# Binding Molybdopterin Synthase: Questions for a Greasy Surface with Charged Edges

How does a small protein hold a surface that is oily in one place and charged in the next? Greasy side chains must be buried against greasy partners, while each charge wants an opposite charge or a hydrogen bond. A binder here has to do both at once, with only 75 residues.

The target is the catalytic subunit of molybdopterin synthase from an Acidobacteriota bacterium, part of an enzyme that helps build the molybdenum cofactor. The structures are models, and each effect on binding is likewise calculated, never measured at the bench.

Target sequence: MMYLTHEPIDLAALLAAPRPSDGAVCLFVGVIRNESEGGETVAIEYQAYEEMAESELAHVAASISQEWPPAVVRICHRLGRLSVGEPSVAILVTAPHRETAFAACRLAIEWLKEWVPIWKKEIRPDGSGEWVEPTSRSMLSDTLLSPKWRQEELP

Starting binder sequence: GIRFWIVPKLESGKEAPITIEVYKDENGEYVVDLTFFFGMNEEGEIEEYTEEDLKEIEKIDKEIKEEILEFLKNQ

Predicted complex (target, then binder):
């Protein structure tokens, strides 16, 4: 199953998914803003080790469905260079009732941002930018396999 | 279980992305599964690994498994 695309996200195709038993649909769409911590942003470029990111996105979706049956989770993240206002990620959850749809959708975007290895480069008006490592990668590296992790971080 | 990823850098400077999963099997013993993926250079091209790179990756696999299992035994 493909969770990544280099094409604009097809939101209409996502919304065609509900099952007859679903009474709720929750959709989260992340869009490119013109501001970041470093000032004005005119575009964002997203890159990933695609097979690894696909694997981690699939894991997020499966984990949400296991935690919140009967929710069904669909995730699409766009790669490449995106302009302000373009969707970068869409998460659709279908469920029988709204409480599950909201909870699963919120958890899905939180886990995606925390666990999925997608790098971004925020492009400034002068065309410059630096690759930003995912915060989740840094914490996971420190937590499990860094020298600091081995001594302090396992539950 | 626990699941996470790292991207070690080989001596050649190439990256070797890894997903790591730690879980207990049906006998209650810890298992550490590593999955290696091809890295990419700054131009977005898939890395080509030499025999030395592959040997280094194999060593990384063994070392990570040993370190995690040893840490878990001391808990």
């Amino acid at each position: 199953m493909m969770y990544l695309t280099h094409e604009p996200i097809d939101l209409a195709a996502l919304l065609a998914a509900p099952r007859p038993s679903d009474g709720a649909v929750c959709l989260f769409v992340g869009v490119i803003r013109n501001e970041s911590e470093g000032g004005e942003t005119v575009a964002i470029e997203y890159q990933a080790y695609e097979e690894m990111a696909e694997s981690e996105l699939a894991h997020v979706a499966a984990s949400i469905s296991q935690e919140w049956p009967p929710a069904v989770v669909r995730i699409c993240h766009r790669l490449g260079r995106l302009s302000v206002g373009e969707p970068s990620v869409a998460i659709l959850v279908t469920a029988p009732h709204r409480e599950t749809a909201f909870a699963a959708c919120r958890l899905a975007i939180e886990w995606l941002k925390e666990w999925v290895p997608i790098w971004k480069k925020e492009i400034r008006p002068d065309g410059s930018g630096e690759w930003v490592e995912p915060t989740s990668r840094s914490m996971l590296s420190d937590t499990l396999l860094s020298p600091k992790w081995r001594q302090e971080e396992l539950p | 279980g626990i699941r996470f990823w790292i991207v070690p850098k080989l001596e050649s400077g190439k990256e070797a992305p890894i997903t790591i999963e730690v879980y207990k099997d049906e006998n209650g013993e810890y298992v550490v599964d590593l999955t290696f993926f091809f890295g990419m250079n700054e131009e977005g091209e898939i890395e080509e690994y030499t025999e030395e790179d592959l040997k280094e990756i194999e060593k990384i696999d063994k070392e990570i498994k040993e370190e995690i299992l040893e840490f878990l035994k001391n808990q």

Look at the site first. The target offers leucines L140, L144 and L145, the aromatics Y49, W119 and W149, and the acids E51 and E56. In the starting model, the binder's first strand runs from R3 to I6: R3 pairs with the target's E56, F4 packs on the three leucines, and W5 sits among M52, P117, W119, P134 and S136. Binder loops carry V7, E15, P17, F37 and M40 to the target's Y49 and its neighbors. The starting binder is our first template. Each round mutates the current template, and a variant replaces it only if it is predicted to bind better.

## Round 1: P17→L

P17 lies in a binder loop and packs on the target's Y49 and M52. Leucine is also greasy, but more flexible. True or false: P17→L would boost the binder's predicted affinity for the target.

Result: False; predicted affinity goes down. The template stays. The model finds no placement for L17 that we can trust, so its contacts can't be read. Since leucine is just as oily, the likelier loss is proline's stiffness, which may hold this loop in shape.

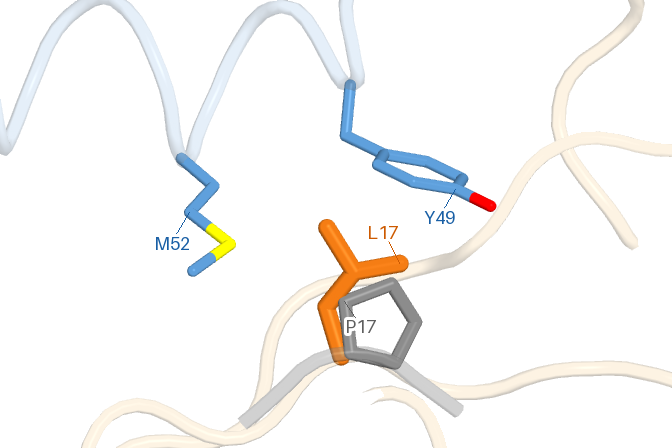
Close-up of P17→L near the target's Y49 and M52, with the old side chain in gray, the new one in orange and the target's residues in blue. Dashes in these pictures mark polar contacts in a single prediction; some don't hold up in repeat predictions, and the text doesn't count them.

## Round 2: F4→Y

F4, on the first strand, packs on the target's L140, L144 and L145. Tyrosine keeps the ring and adds a hydroxyl. Does the F4→Y variant bind the target more tightly than the template does?

Result: No, just as tightly, by prediction. The template stays. Y4 now packs on the target's R150 instead of the leucines, and the binder's M40 lets go of Y49. The polar hydroxyl probably suits the leucine cluster poorly, though the contacts don't show what makes up for the loss.

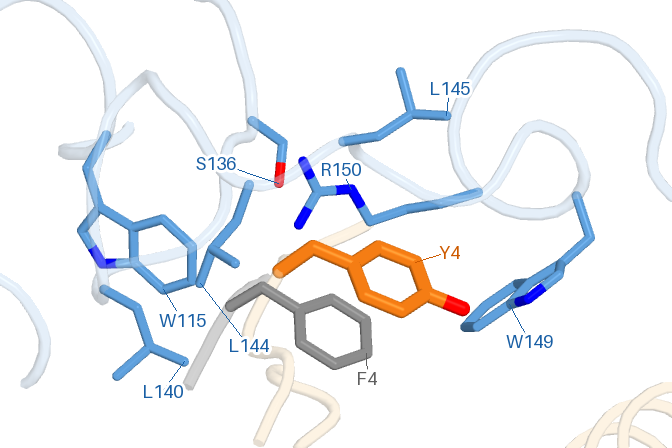
Close-up of F4→Y, with the target's L140, L144, L145 and R150 among the residues drawn.

## Round 3: P17→T

Back to P17, still against Y49 and M52. Threonine is small and partly polar. Explain what P17→T does to the predicted binding of the binder.

Result: It impairs predicted binding, and by a large margin. The template stays. Again the modelled position of residue 17 is too uncertain to interpret. Threonine, like leucine, lacks proline's rigid ring, so a loosened loop is a reasonable inference for both rounds.

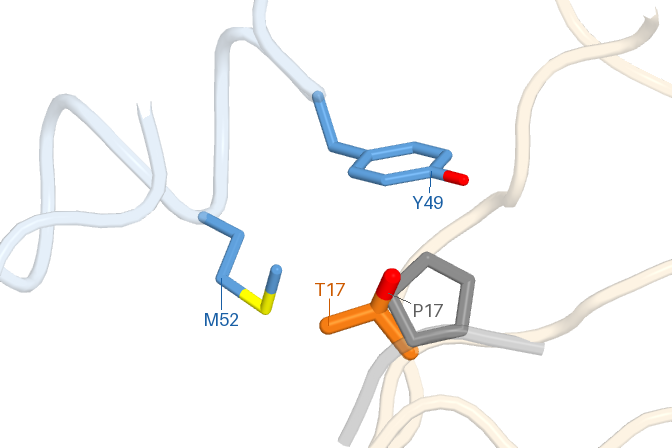
Close-up of P17→T beside the target's Y49 and M52, with the variant laid onto the earlier design's pose.

## Round 4: R3→Y/F37→M

Two mutations come together. R3, on the first strand, forms a salt bridge with the target's E56, a hydrogen bond with S55 and packing on H59. F37, in a loop, packs on E51 and M52. True or false: R3→Y/F37→M would boost the binder's predicted affinity.

Result: False; predicted affinity goes down, steeply. The template stays. Neither new side chain is placed with confidence. Tyrosine cannot supply arginine's positive charge to E56, and methionine has no aromatic ring, but this round cannot say which loss matters more.

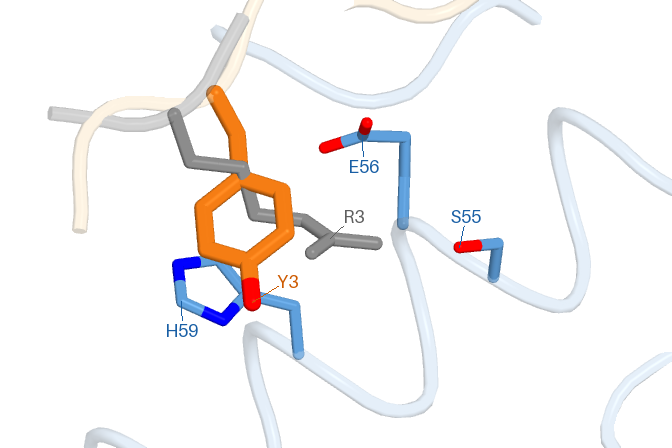
Close-up of R3→Y near the target's S55, E56 and H59.

## Round 5: F4→L

F4 still covers L140, L144 and L145. Leucine would meet leucines with a smaller, ringless side chain. Does the F4→L variant bind the target more tightly than the template does?

Result: No, less tightly, according to the prediction. The template stays. The model gives L4 no dependable position. Leucine is greasy enough, so its smaller size is the more likely weakness in this template.

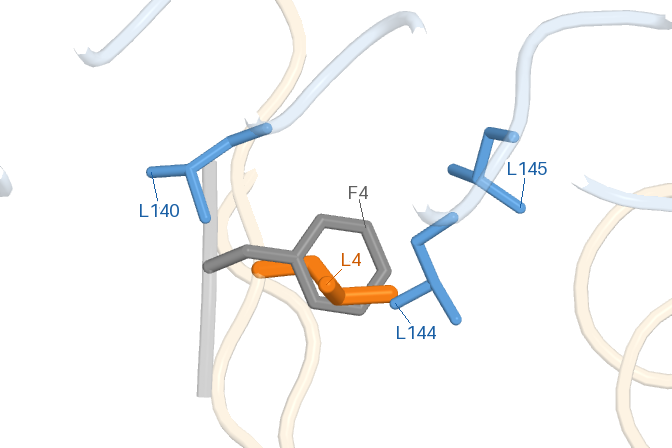
Close-up of F4→L at the target's L140, L144 and L145, with the variant laid onto the earlier design's pose.

## Round 6: V7→S

V7 begins the loop after the first strand and packs on the target's Y49. Serine is smaller and polar. Explain what V7→S does to the predicted binding of the binder.

Result: It impairs predicted binding. The template stays. S7's contacts can't be read from so uncertain a model, but a small polar side chain probably offers Y49's ring less greasy surface than valine does.

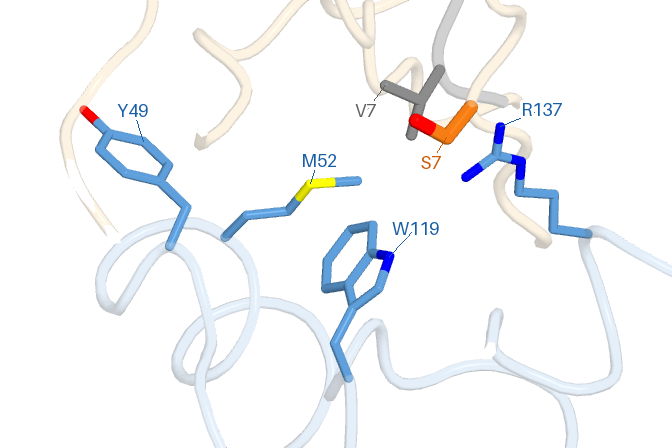
Close-up of V7→S, with the target's Y49, M52, W119 and R137 drawn.

## Round 7: F38→K

F38 sits in a binder loop and only grazes the target's Y49. Lysine swaps a large ring for a long, positively charged chain. True or false: F38→K would boost the binder's predicted affinity.

Result: True; predicted affinity goes up. The variant becomes the new template. The whole pose shifts. K38 packs on the target's E51, and its backbone hydrogen-bonds to that same residue, while W5 loses its hydrogen bond to the backbone of W115. A positive side chain beside an acid is the likely gain.

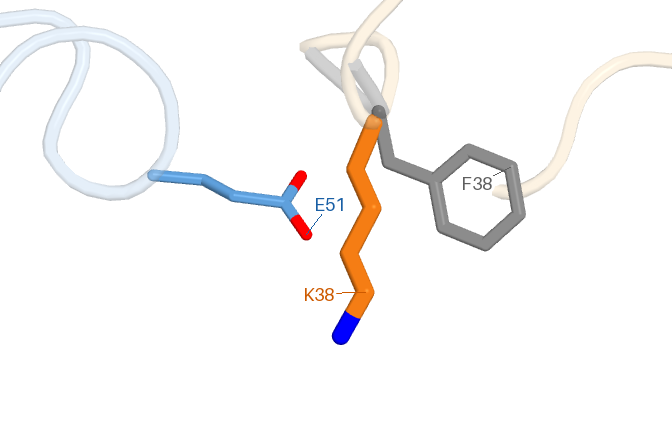
Close-up of F38→K at the target's E51, with the old binder laid onto the new pose.

## Round 8: I6→L/E67→M

In the new template, I6 on the first strand has no steady target contact, and E67 on the binder's helix only brushes the target's W149 and L154. Does the I6→L/E67→M variant bind the target more tightly than the template does?

Result: No, just as tightly, by prediction. The template stays. M67 now packs on W149, and L6 still has no steady partner. The pose moves, and W5's backbone loses its hydrogen bond to S136. Perhaps methionine's greasy contact offsets that loss, but the pair cannot be separated.

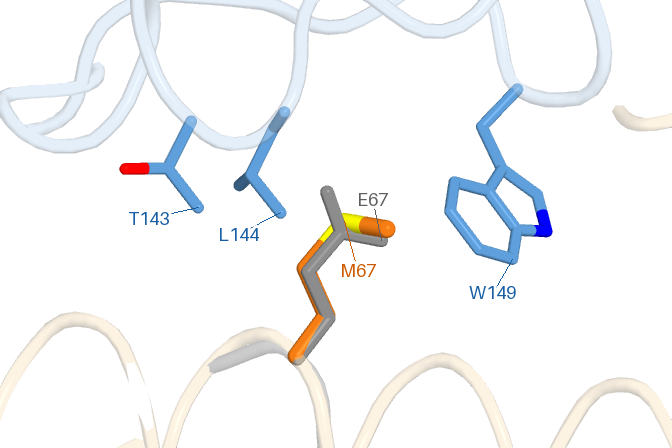
Close-up of E67→M near the target's T143, L144 and W149, with the old binder laid onto the new pose.

## Round 9: E15→M/I68→F

E15, in a loop, hydrogen-bonds to the target's Y49 and packs on it. I68, on the helix, packs on W149. Explain what E15→M/I68→F does to the predicted binding of the binder.

Result: It impairs predicted binding. The template stays. M15 still packs on Y49 but without the hydrogen bond, which methionine's side chain is poorly suited to replace. F68 packs on L145 rather than W149, and W5 regains its bond to W115's backbone. Either mutation could be the cause.

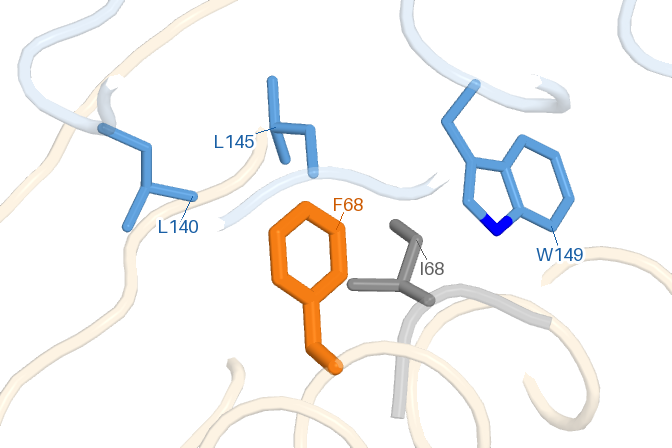
Close-up of I68→F, with the target's L140, L145 and W149 drawn.

## Round 10: I18→Q

I18, on the second strand, scarcely meets the target's M52. Glutamine is polar where isoleucine is oily. True or false: I18→Q would boost the binder's predicted affinity.

Result: False; predicted affinity stays level. The template stays. The pose shifts, yet Q18 makes the same faint contact with M52. A side chain that hardly meets the target probably has little to lose there by turning polar.

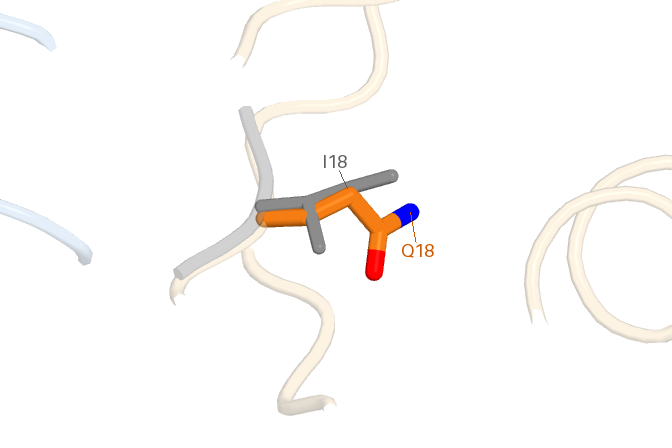
Close-up of I18→Q, with the old binder laid onto the new pose and no target residue close enough to be drawn.

## Round 11: I46→V/I68→V

Both mutations trim an isoleucine slightly. I46, in a loop, has no steady target contact; I68, on the helix, packs on the target's W149. Does the I46→V/I68→V variant bind the target more tightly than the template does?

Result: Yes, more tightly, by prediction. Both mutations enter the new template. V68 itself only skims L144 and L145, but the pose shifts: F4 gains packing on S141 and L144, and R3 gains packing on E56. W5's backbone loses its bond to S136. The slimmer valines may let the binder settle closer, though neither can be credited alone.

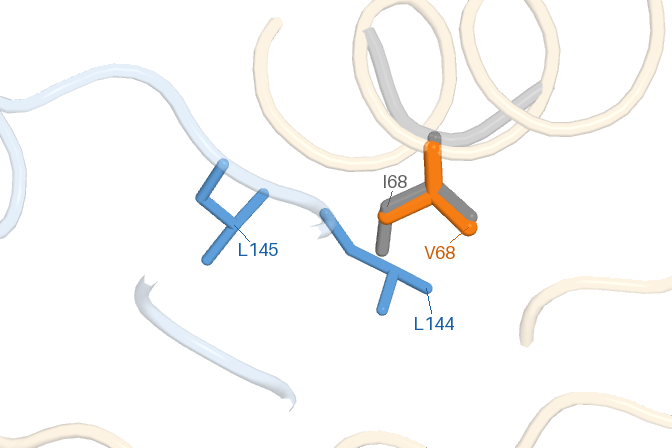
Close-up of I68→V near the target's L144 and L145, with the old binder laid onto the new pose.

## Round 12: F37→Y/K38→Q

These neighbors share a loop. F37 packs on the target's E51, M52 and S55; K38 packs on E51 and hydrogen-bonds to it through its backbone. Explain what F37→Y/K38→Q does to the predicted binding of the binder.

Result: It impairs predicted binding severely. The template stays. The model leaves both new residues without a reliable position. Glutamine has no positive charge to offer E51, and tyrosine brings a polar hydroxyl to F37's place, so either could contribute.

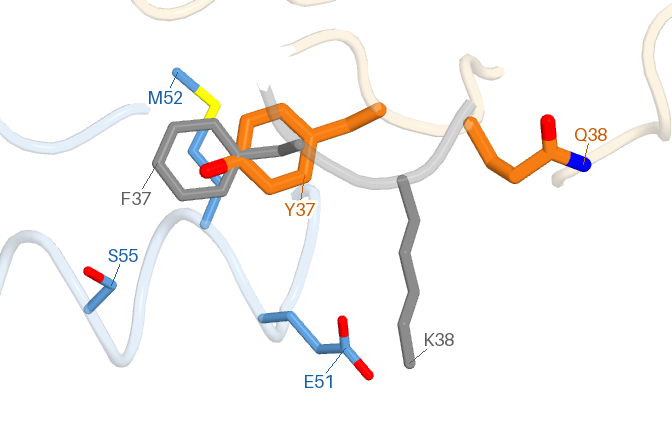
Close-up of F37→Y/K38→Q near the target's E51, M52 and S55.

## Round 13: K38→R

K38 holds the target's E51 by packing and a backbone hydrogen bond. Arginine keeps the positive charge. True or false: K38→R would boost the binder's predicted affinity.

Result: False; predicted affinity goes down. The template stays. R38 does form a salt bridge with E51, but the backbone bond and the packing disappear, and V7 loses its packing on Q151. Charge alone seems not to be enough; arginine's bulkier end may disturb the close fit.

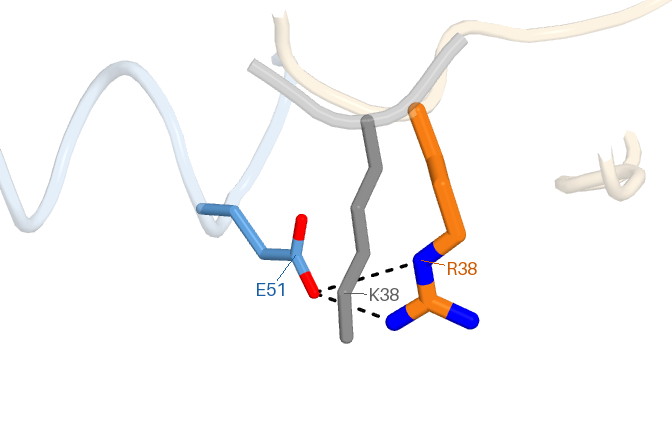
Close-up of K38→R at the target's E51.

## Round 14: E67→K

In this template, E67 on the helix hydrogen-bonds to the target's S146, both side chain and backbone, and to W149. Lysine reverses its charge. Does the E67→K variant bind the target more tightly than the template does?

Result: No, far less tightly, by prediction. The template stays. K67 packs on W149 but makes none of those hydrogen bonds. Nearby, E63 loses its salt bridge with the target's K148, I60 its packing on W149, and V7 its packing on Q151. A second positive charge near K148 is a likely source of trouble.

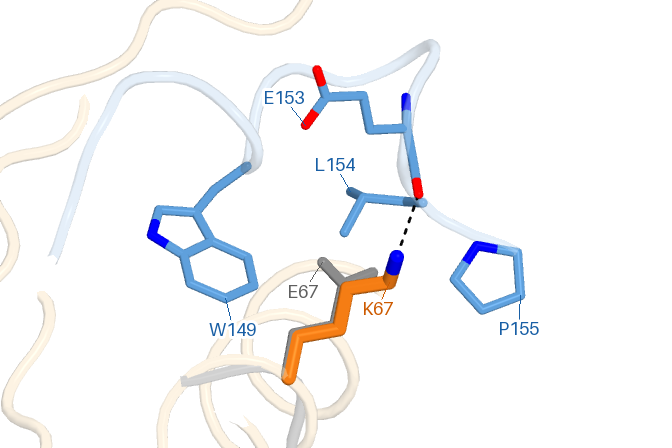
Close-up of E67→K, with the target's W149, E153, L154 and P155 drawn and the old binder laid onto the new pose.

## Round 15: F4→L

We ask an earlier question of a changed template. F4 now packs on S141 as well as L140, L144 and L145. Explain what F4→L does to the predicted binding of the binder.

Result: It leaves predicted binding unchanged. The template stays. L4 keeps all four contacts, while R3 loses packing on E56 and I6 loses packing on L145. Leucine's oily character probably suffices in this pose, where it did not in the starting one.

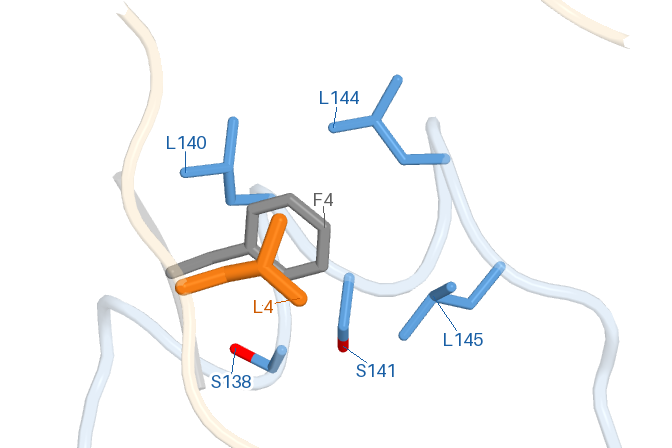
Close-up of F4→L, with the target's S138, L140, S141, L144 and L145 drawn.

## Round 16: I20→F

I20, on the second strand, makes only a glancing contact with the target's L145. Phenylalanine is greasy too, but larger. True or false: I20→F would boost the binder's predicted affinity.

Result: False; predicted affinity goes down, by a wide margin. The template stays. F20's position is too uncertain to read. With so little contact at stake, the added bulk is the likeliest problem, perhaps because it strains the binder itself.

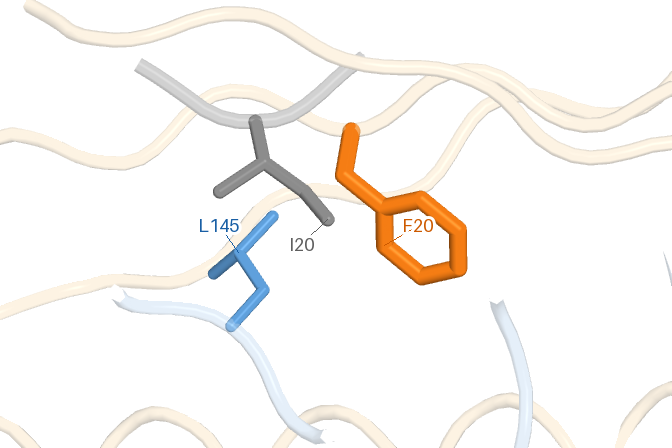
Close-up of I20→F near the target's L145.

## Round 17: M40→P

M40, in a loop, packs on the target's Y49. Proline is shorter and stiffer. Does the M40→P variant bind the target more tightly than the template does?

Result: Yes, more tightly, by prediction. M40→P joins the template. P40 still packs on Y49, V7 gains packing on E153, and R3 gives up its packing on E56. Proline may hold the loop ready for contact while keeping a greasy face toward the ring.

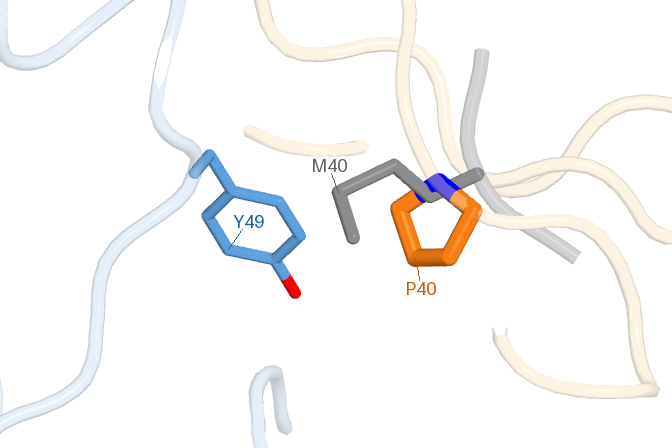
Close-up of M40→P at the target's Y49.

## The final design

The last template is the best design overall. It carries F38→K, I46→V, I68→V and M40→P, and its predicted binding is far better than the starting binder's.

Final binder sequence: GIRFWIVPKLESGKEAPITIEVYKDENGEYVVDLTFFKGPNEEGEVEEYTEEDLKEIEKIDKEIKEEVLEFLKNQ

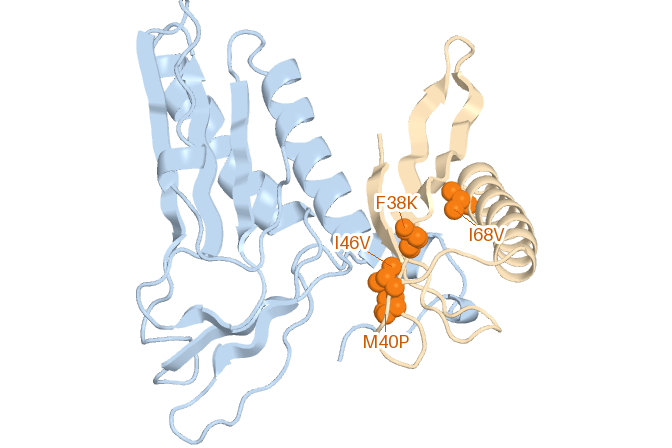
The whole final complex, with the target in pale blue, the binder in pale orange and the side chains that differ from the start as orange spheres.

## What this target wants from a binder

What do the predictions favor? On the first strand, a greasy residue at position 4 for the leucine cluster: phenylalanine is the steady choice, and leucine matches it only in the later pose. W5, never mutated, fills the pocket around W119 in the final model. R3 offers its charge to E56, and keeping it looks sensible, though its only replacement came paired with another.

Around the target's Y49, the predictions favor valine over serine at position 7, and proline at 17 and 40. E15's hydrogen bond to Y49 also seems worth keeping, with the doubt that its loss was tested only in a pair. Next door, lysine at 38 suits E51 better than phenylalanine or arginine does. F37 should probably stay aromatic and free of a hydroxyl, but both its replacements had company.

On the helix, I60 and I64 pack on W149 in the final model, while E63 pairs with K148. Position 67 favors glutamate and should not become lysine; methionine there was level in an earlier template, alongside I6→L. Valine at 68 appears in the better design, but I46→V came with it.

What should a designer avoid? Flexible replacements for P17, extra positive charge near K148, and added bulk at position 20, even where the target is scarcely touched. Position 18 looks more forgiving. The broader lesson is to match grease with grease and charge with opposite charge, and then to ask whether the loop or strand can still hold its shape.